Substitutions in a nanobody designed against a DUF1801 domain-containing protein

Target, a DUF1801 domain-containing protein from Bacteroidota: MDKFKNTNDYLKTLDESKKEIIVRIIDTIQKTVPEAALGIAYNMPAFKYRKKPMMYFAAFTSHIGVYALPSSNTEFAQKLNAYKTGKGSIQLPLNQPIPYALIVDIARFRKEEIDALLDH

Starting nanobody (VHH): EVQLVESGGGVVQPGGSLRLSCVASRIDIENYDMAWYRQTPGNQRDWLATINVLGRPNYADSVKGRFTVSRDNAKNTVYLQMNSLRPEDTALYYCRDLQNDYWGQGTLVTVSS

This is the structural model for those sequences.
Amino acid sequence: MDKFKNTNDYLKTLDESKKEIIVRIIDTIQKTVPEAALGIAYNMPAFKYRKKPMMYFAAFTSHIGVYALPSSNTEFAQKLNAYKTGKGSIQLPLNQPIPYALIVDIARFRKEEIDALLDH
Amino acid sequence: EVQLVESGGGVVQPGGSLRLSCVASRIDIENYDMAWYRQTPGNQRDWLATINVLGRPNYADSVKGRFTVSRDNAKNTVYLQMNSLRPEDTALYYCRDLQNDYWGQGTLVTVSS
């Protein structure tokens, strides 16, 4: 059970610098996939697209965690070389500029994967 | 049961303006992203605009700069201000709750000389 009812409640827990980053990430993803719905999953902001999990992300002490990365895109794989990664996840350090172009790529490829899954 | 009710449609000349309203009942829209779509006969519903729970809008290229989506959570209402209307804007206009997938019945907009 998530402890936040909506993304506004989550944002209230963040300091101003992290809040600004999370809001900009939200805007970036929403602009990329306008039909994706913003909500809460796993106690963090999350987008669903066509009722499937698309992306979720949170601010931590020293990084932004981004989850549900595209799994089948070789073009995308090289863009991850500069970052610490896990299974389906990436850490975006707060002591570096946030790579909003990479966030656009994640959202676009996840949308494409969901469309391919549901259109078949 | 949850209801979304669109209103404000009508007949307008090219270049004119209309303001659509979507009033929700039995759901508090302050917690949800709301969107406007339109549909012409024989076609799928086309997405036009979204206004998220933070009050931030996004628009389809075809309406960007001409349409403005807004929300008034206290009135449980979403608006679509449509300016510089063109004949190709003639359609049935729907509002939608993106998270719960509720749709209104639609309000007809006709743009003709």

The site spans helical target residues, including Asn8, Leu11, Ile26, Asp27 and Gln30, and a loop at Pro34–Ala36 that runs into a strand at Ala37 and Leu38, with Asn6 and Lys51 in other loops. In the starting binder, CDR2 faces the helical part, framework residues Tyr37 and Trp47 meet the Pro34 loop, and CDR1 and CDR3 reach the strand. Both chains are numbered sequentially, without an antibody numbering scheme. All structures and outcomes come from computed predictions and their comparison, not from measurement.

Trial 1, N52I, scores below the starting design, which remains the running best. Binder Asn52 in CDR2 makes only glancing contact with target Ile26, Gln30 and Leu38, yet the isoleucine variant cannot be placed reliably on the target. The position may need a polar amide, or may have little room for a side chain that branches near the backbone.

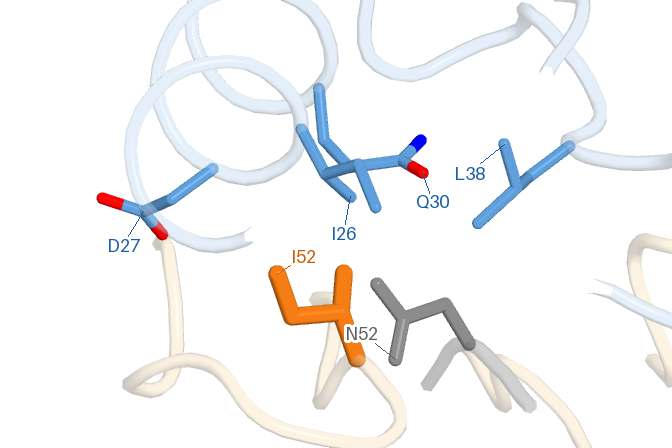
N52I, with the old side chain in gray, the new one in orange and target Ile26, Asp27, Gln30 and Leu38 in blue. Each close-up shows one of several predicted models, with close polar atoms joined by dashes; the description keeps to bonds found in a majority of the models.

Trial 2, Y32L/D33N/N58T, is predicted to be strongly beneficial and becomes the running best. In CDR1, binder Asp33 hydrogen-bonds to the backbone of target Leu38, whereas Asn33 bonds to target Gln30 and the Ala36 backbone and rests against Ala37. In CDR2, replacing Asn58 with threonine shifts its contact from target Gln30 to Lys31. Binder position 32 has no consistent contact before or after. Elsewhere, binder Leu54 gains contact with target Thr7, and binder Leu98 with target Glu35. A neutral amide that both donates and accepts hydrogen bonds may suit this stretch of backbone better than a carboxylate, but the gain cannot be assigned to any one substitution.

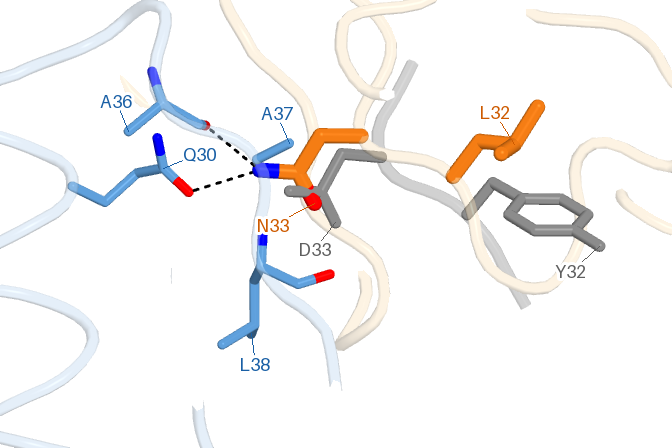
D33N and Y32L, shown with target Gln30, Ala36, Ala37 and Leu38.

Trial 3, N52T, scores far below the running best. The light contacts of binder Asn52 with target Ile26, Gln30 and Leu38 give way to an uncertain binding mode. Threonine is polar but, like isoleucine, is β-branched and has no amide, which suggests that polarity alone is insufficient here.

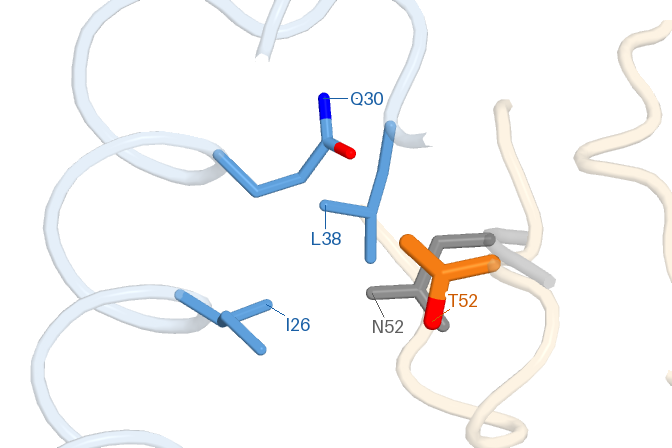
N52T beside target Ile26, Gln30 and Leu38.

In trial 4, L54E is predicted to be strongly deleterious. Binder Leu54 in CDR2 nestles among target Thr7, Asn8, Leu11, Ile26 and Leu38, and the glutamate variant yields no dependable complex. Burying a charge in this largely nonpolar patch probably carries a high desolvation cost.

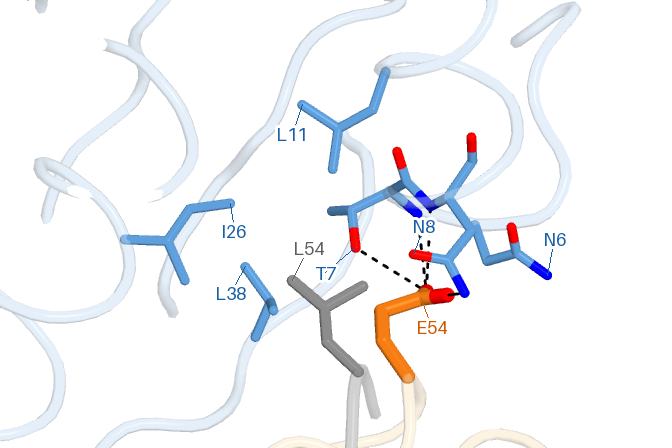
L54E among target Asn6, Thr7, Asn8, Leu11, Ile26 and Leu38.

Trial 5, L98V, scores far below the running best. Binder Leu98 in CDR3 lies against target Glu35; with valine, the position of the nanobody becomes uncertain. Both side chains are hydrophobic, so the reach and shape of leucine appear to matter.

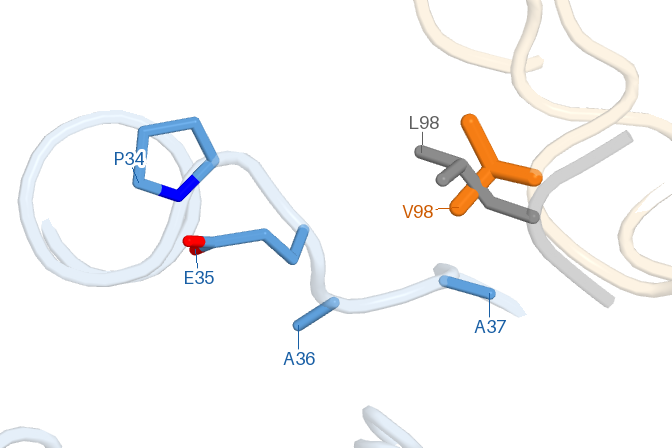
L98V beside target Pro34, Glu35, Ala36 and Ala37.

Trial 6 introduces R96L, which is predicted to be strongly deleterious. Binder Arg96 in CDR3 forms a salt bridge with target Glu35, while leucine finds no lasting partner. Binder Tyr37 also loses its hydrogen bond to Glu35, and binder Asn33 trades its bonds to target Gln30 and Ala36 for the Leu38 backbone. Removing the positive charge beside the target carboxylate is a plausible cause.

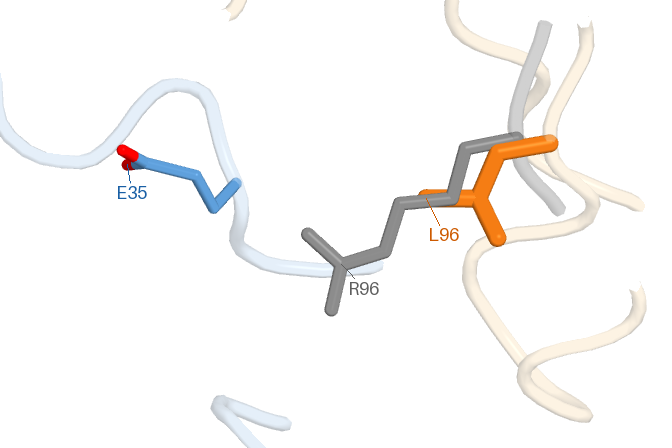
R96L with target Glu35.

Trial 7, E30D/L32D/L54F, scores far below the running best. Binder Glu30 and Leu32 in CDR1 have no regular contact with the target, whereas Leu54 occupies the patch around target Leu11, Ile26 and Leu38. The variant has no well-defined placement. Phenylalanine may crowd the patch, although this trial cannot separate that effect from the CDR1 changes.

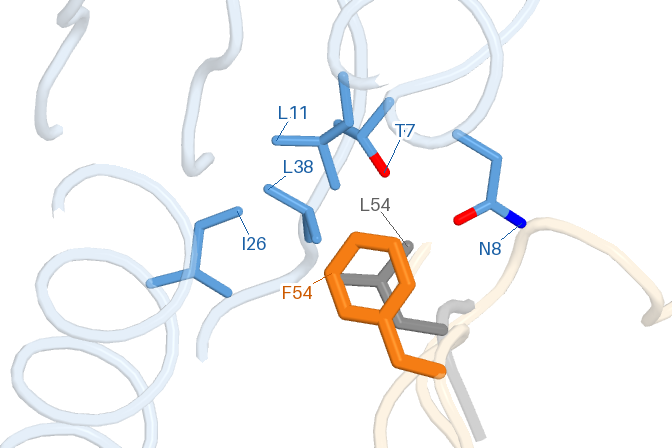
L54F, shown with target Thr7, Asn8, Leu11, Ile26 and Leu38.

In trial 8, R96K is predicted to be neutral, and the running best keeps arginine. Lysine does not preserve the salt bridge to target Glu35 or make any other persistent contact. Binder Asp101 gains contact with target Lys51, while binder Arg56 and Thr58 lose theirs with target Val23 and Lys31, respectively. Since leucine and lysine both lose the bridge but only leucine is penalized, a nearby positive charge may matter more than the exact pairing.

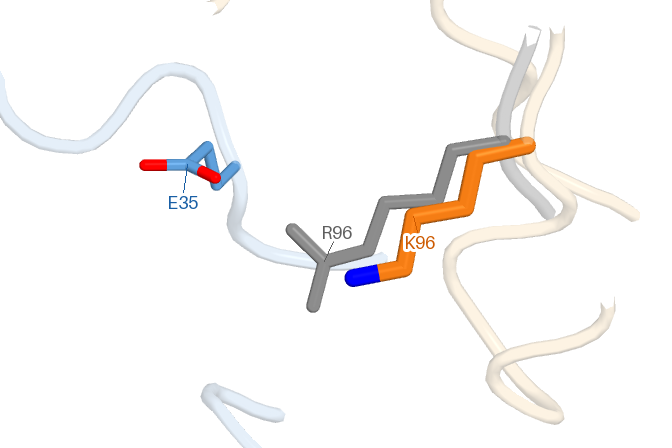
R96K with target Glu35.

Trial 9, N52D/T58N/R96M, is predicted to be strongly deleterious. It puts a negative charge near target Ile26, Gln30 and Leu38, reverts the threonine that touches target Lys31, and removes the cation paired with target Glu35. No trustworthy arrangement results. The outcome fits a need for positive charge at binder position 96, but any of the substitutions could contribute.

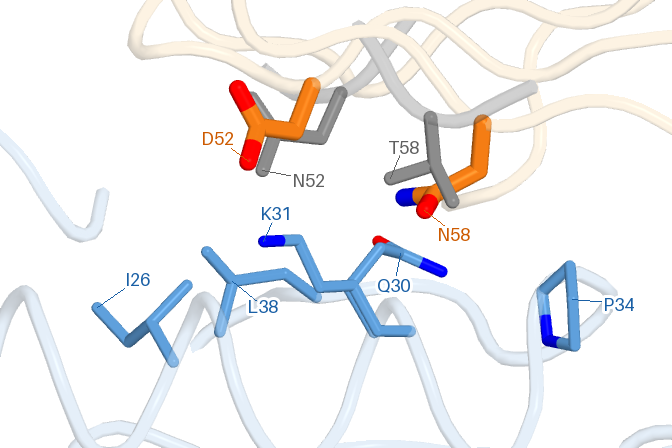
T58N and N52D with target Ile26, Gln30, Lys31, Pro34 and Leu38.

In trial 10, T50F/R56Y/N100Q scores far below the running best. In CDR2, binder Thr50 hydrogen-bonds to the backbone of target Pro34, and Arg56 lies along target Val23 and Asp27, forming a salt bridge with the latter. Binder Asn100 in CDR3 only grazes target Lys51. The variant cannot be positioned with confidence, perhaps because bulky rings replace both a hydroxyl and a complementary charge.

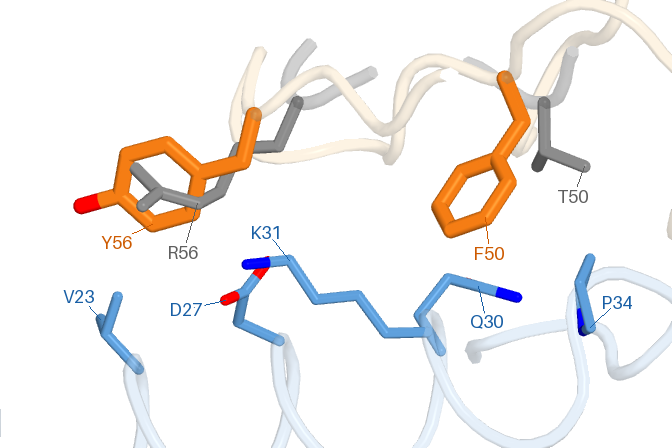
T50F and R56Y with target Val23, Asp27, Gln30, Lys31 and Pro34.

Trial 11, L54F alone, is predicted to be strongly deleterious. The fit of binder Leu54 against target Thr7, Asn8, Leu11, Ile26 and Leu38 is replaced by an unresolved binding mode. This substitution is therefore sufficient for a loss like that in trial 7, though the CDR1 changes there are not shown to be harmless. The patch seems to select for size and shape as well as hydrophobicity.

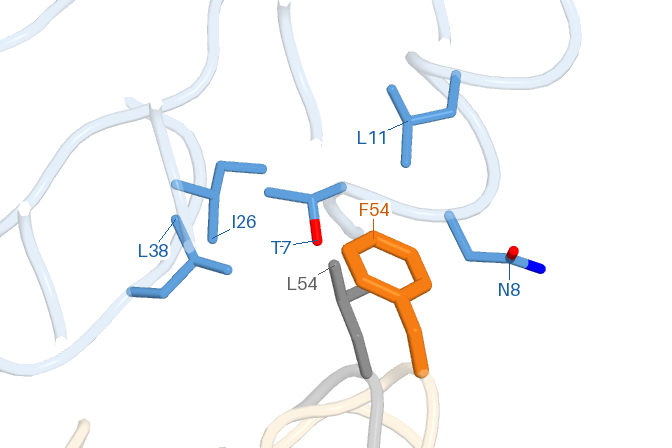
L54F among target Thr7, Asn8, Leu11, Ile26 and Leu38.

Trial 12, N31L/T50R/R56Y, scores far below the running best. It replaces the binder residues that hydrogen-bond to target Asn6 and the Pro34 backbone, along with the arginine paired with target Asp27, and leaves the complex poorly defined. Arginine may be too long for the space at binder position 50, but the individual effects are unknown.

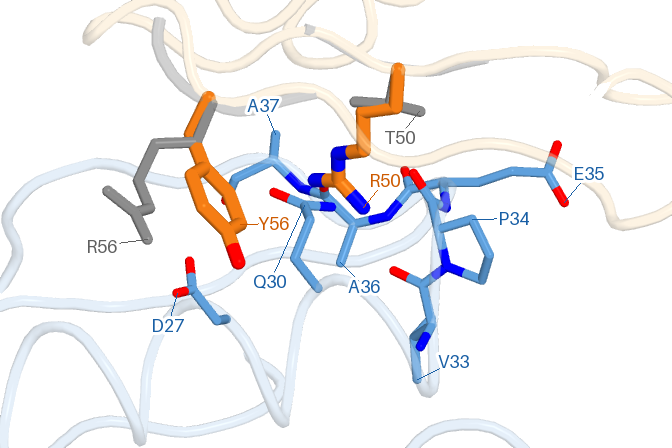
R56Y and T50R, with the variant laid onto the earlier design's pose, near target Asp27, Gln30, Pro34 and Glu35.

In trial 13, Q99D scores above the running best and is carried forward. Binder Gln99 in CDR3 contacts target Ala37 and hydrogen-bonds to the Leu38 backbone; the shorter aspartate merely brushes target Ala37, Leu38 and Lys51. The surrounding network rearranges. Binder Asn33 takes up the Leu38 backbone and releases target Gln30 and Ala36, binder Asn52 now bonds to Gln30, and binder Asn31 loses its bond to target Asn6. Because aspartate itself makes so little contact, the benefit may arise from this redistribution, or from longer-range attraction to target Lys51.

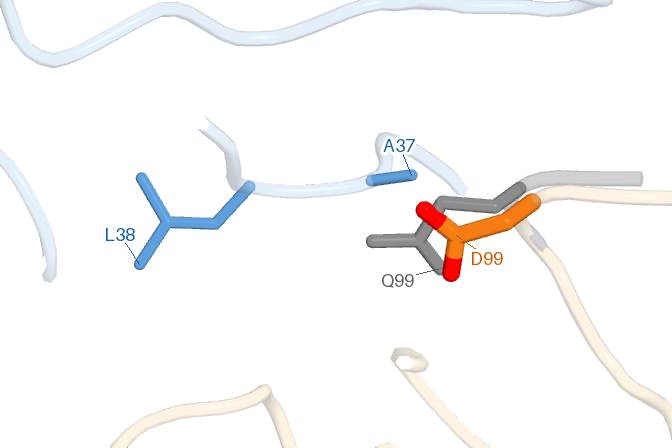
Q99D beside target Ala37 and Leu38.

Trial 14, N33M/L54T/D99F, is predicted to be strongly deleterious. It removes the amide that meets the target strand at Ala37 and Leu38, shortens the side chain in the patch around target Leu11, and adds a large ring beside the strand. The nanobody has no reliable orientation afterward. Lost hydrogen bonding, poorer packing and crowding are all possible causes.

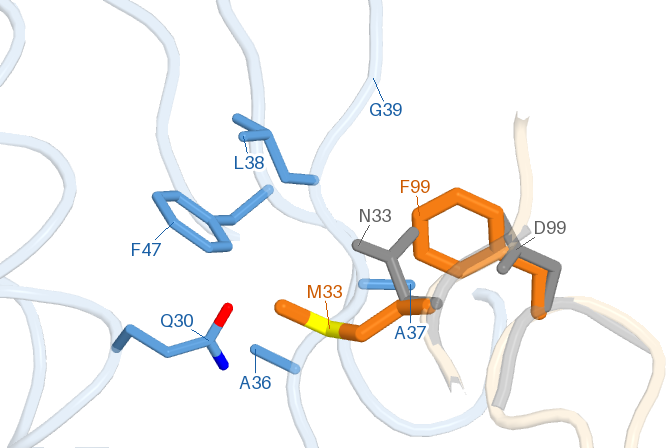
D99F and N33M, with the variant laid onto the earlier design's pose, near target Gln30, Ala36 to Gly39 and Phe47.

Trial 15, N31D, scores about level with the running best and is not retained. Binder Asn31 in CDR1 now only skims target Asn6, and aspartate makes similarly faint contact with target Lys5 and Asn6. The position seems too peripheral for the added charge to gain much from the lysine.

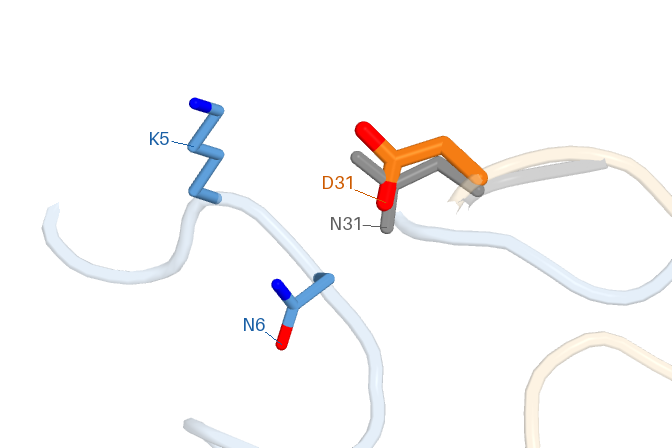
N31D beside target Lys5 and Asn6.

In trial 16, L98P is predicted to be strongly deleterious. Binder Leu98 rests on target Glu35, and the proline variant gives no credible complex. Like valine, proline lacks the reach of leucine, and its ring may also distort the CDR3 backbone.

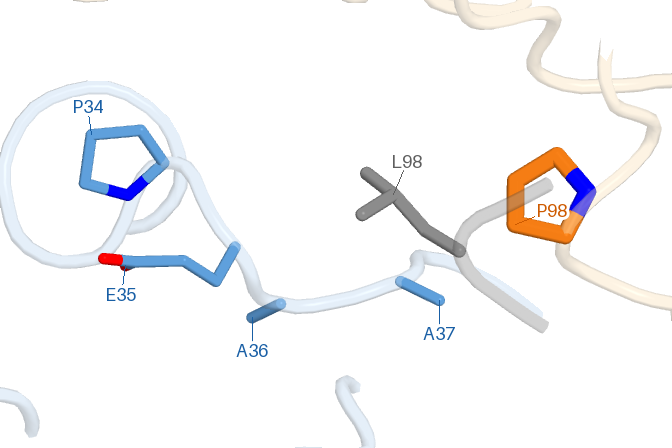
L98P beside target Pro34, Glu35, Ala36 and Ala37.

Trial 17, L54Y, scores far below the running best. Where binder Leu54 sits against target Leu11, Ile26, Leu38 and their neighbors, tyrosine leaves the placement in doubt. Together with the phenylalanine result, this suggests that the patch cannot readily accommodate an aromatic ring, with or without a hydroxyl.

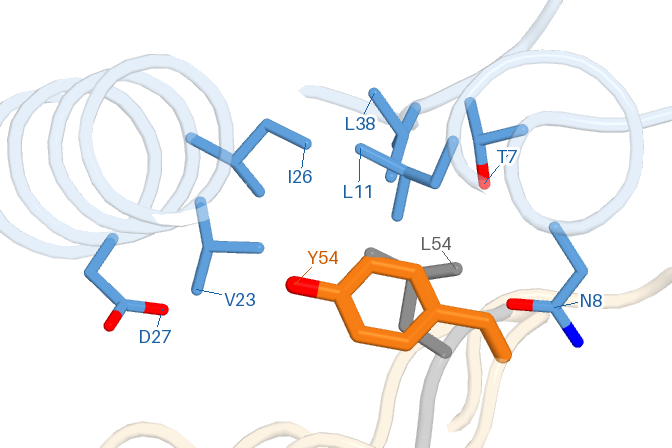
L54Y among target Thr7, Asn8, Leu11, Val23, Ile26, Asp27 and Leu38.

Trial 18, N52S/R56Y/T58V, is predicted to be strongly deleterious. The original CDR2 residues run along a target helix, supplying the hydrogen bond to Gln30, the salt bridge to Asp27 and the contact with Lys31, and the variant has no settled binding mode. Every variant containing R56Y scores far lower, consistent with a role for the charge, but none isolates that substitution.

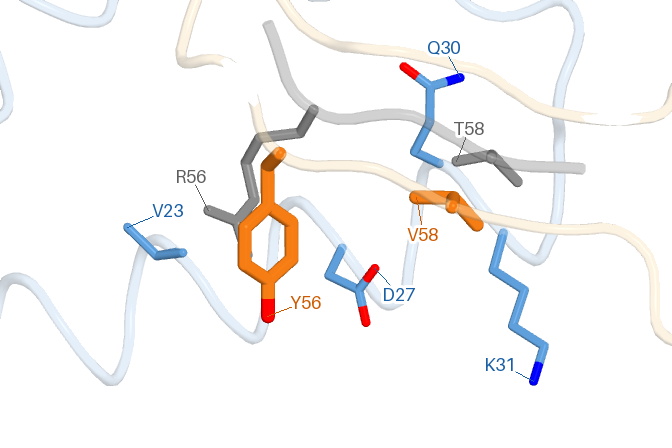
R56Y and T58V with target Val23, Asp27, Gln30 and Lys31.

In trial 19, N31S/T58S/L98Y scores far below the running best. The serines shorten binder side chains near target Asn6 and Lys31, and tyrosine replaces the leucine against target Glu35. The resulting complex is too uncertain to describe. The earlier sensitivity of binder position 98 makes L98Y a candidate cause, without excluding the others.

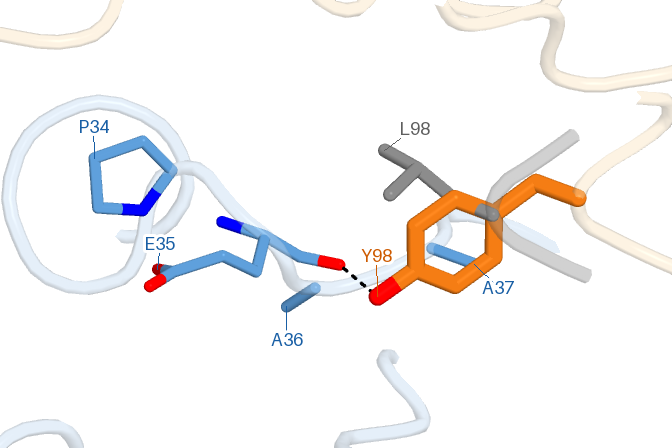
L98Y beside target Pro34, Glu35, Ala36 and Ala37.

The best design overall is that of trial 13, carrying Y32L/D33N/N58T/Q99D. It scores far above the starting design, and its interface is predicted with confidence.

Final nanobody: EVQLVESGGGVVQPGGSLRLSCVASRIDIENLNMAWYRQTPGNQRDWLATINVLGRPTYADSVKGRFTVSRDNAKNTVYLQMNSLRPEDTALYYCRDLDNDYWGQGTLVTVSS

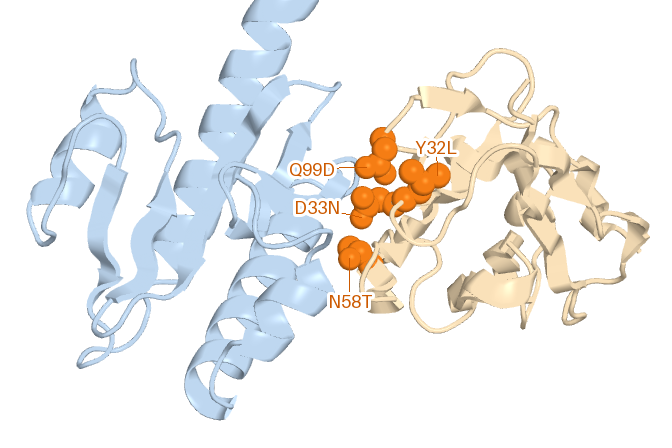
The whole final complex, with the target in pale blue, the binder in pale orange and the side chains that differ from the start as orange spheres.

Against the helical part of this target, the predictions favor a medium-sized aliphatic anchor with polar neighbors. Binder Leu54 fills the patch formed by target Thr7, Asn8, Leu11, Ile26 and Leu38, with binder Val53 also against Leu38. Binder Asn52 offers an amide to target Gln30, Arg56 pairs with target Asp27, and Thr58 touches target Lys31. Along the loop and strand, the favored design uses small polar side chains, Thr50 and Asn33, to bond to the target backbone at Pro34 and Leu38, while binder Trp47 covers Pro34. Target Glu35 is best met by binder Tyr37, Leu98 and a positive residue, arginine or lysine, at position 96. Aspartate is preferred to glutamine at binder position 99, and position 31 accepts asparagine or aspartate.

On the binder, the predictions disfavor an aromatic or acidic residue at position 54, β-branched residues at 52, valine or proline at 98, and loss of the positive charge at 96. Bulky residues at 50, tyrosine at 56 and methionine at 33 also look unfavorable, although that evidence comes only from combined substitutions.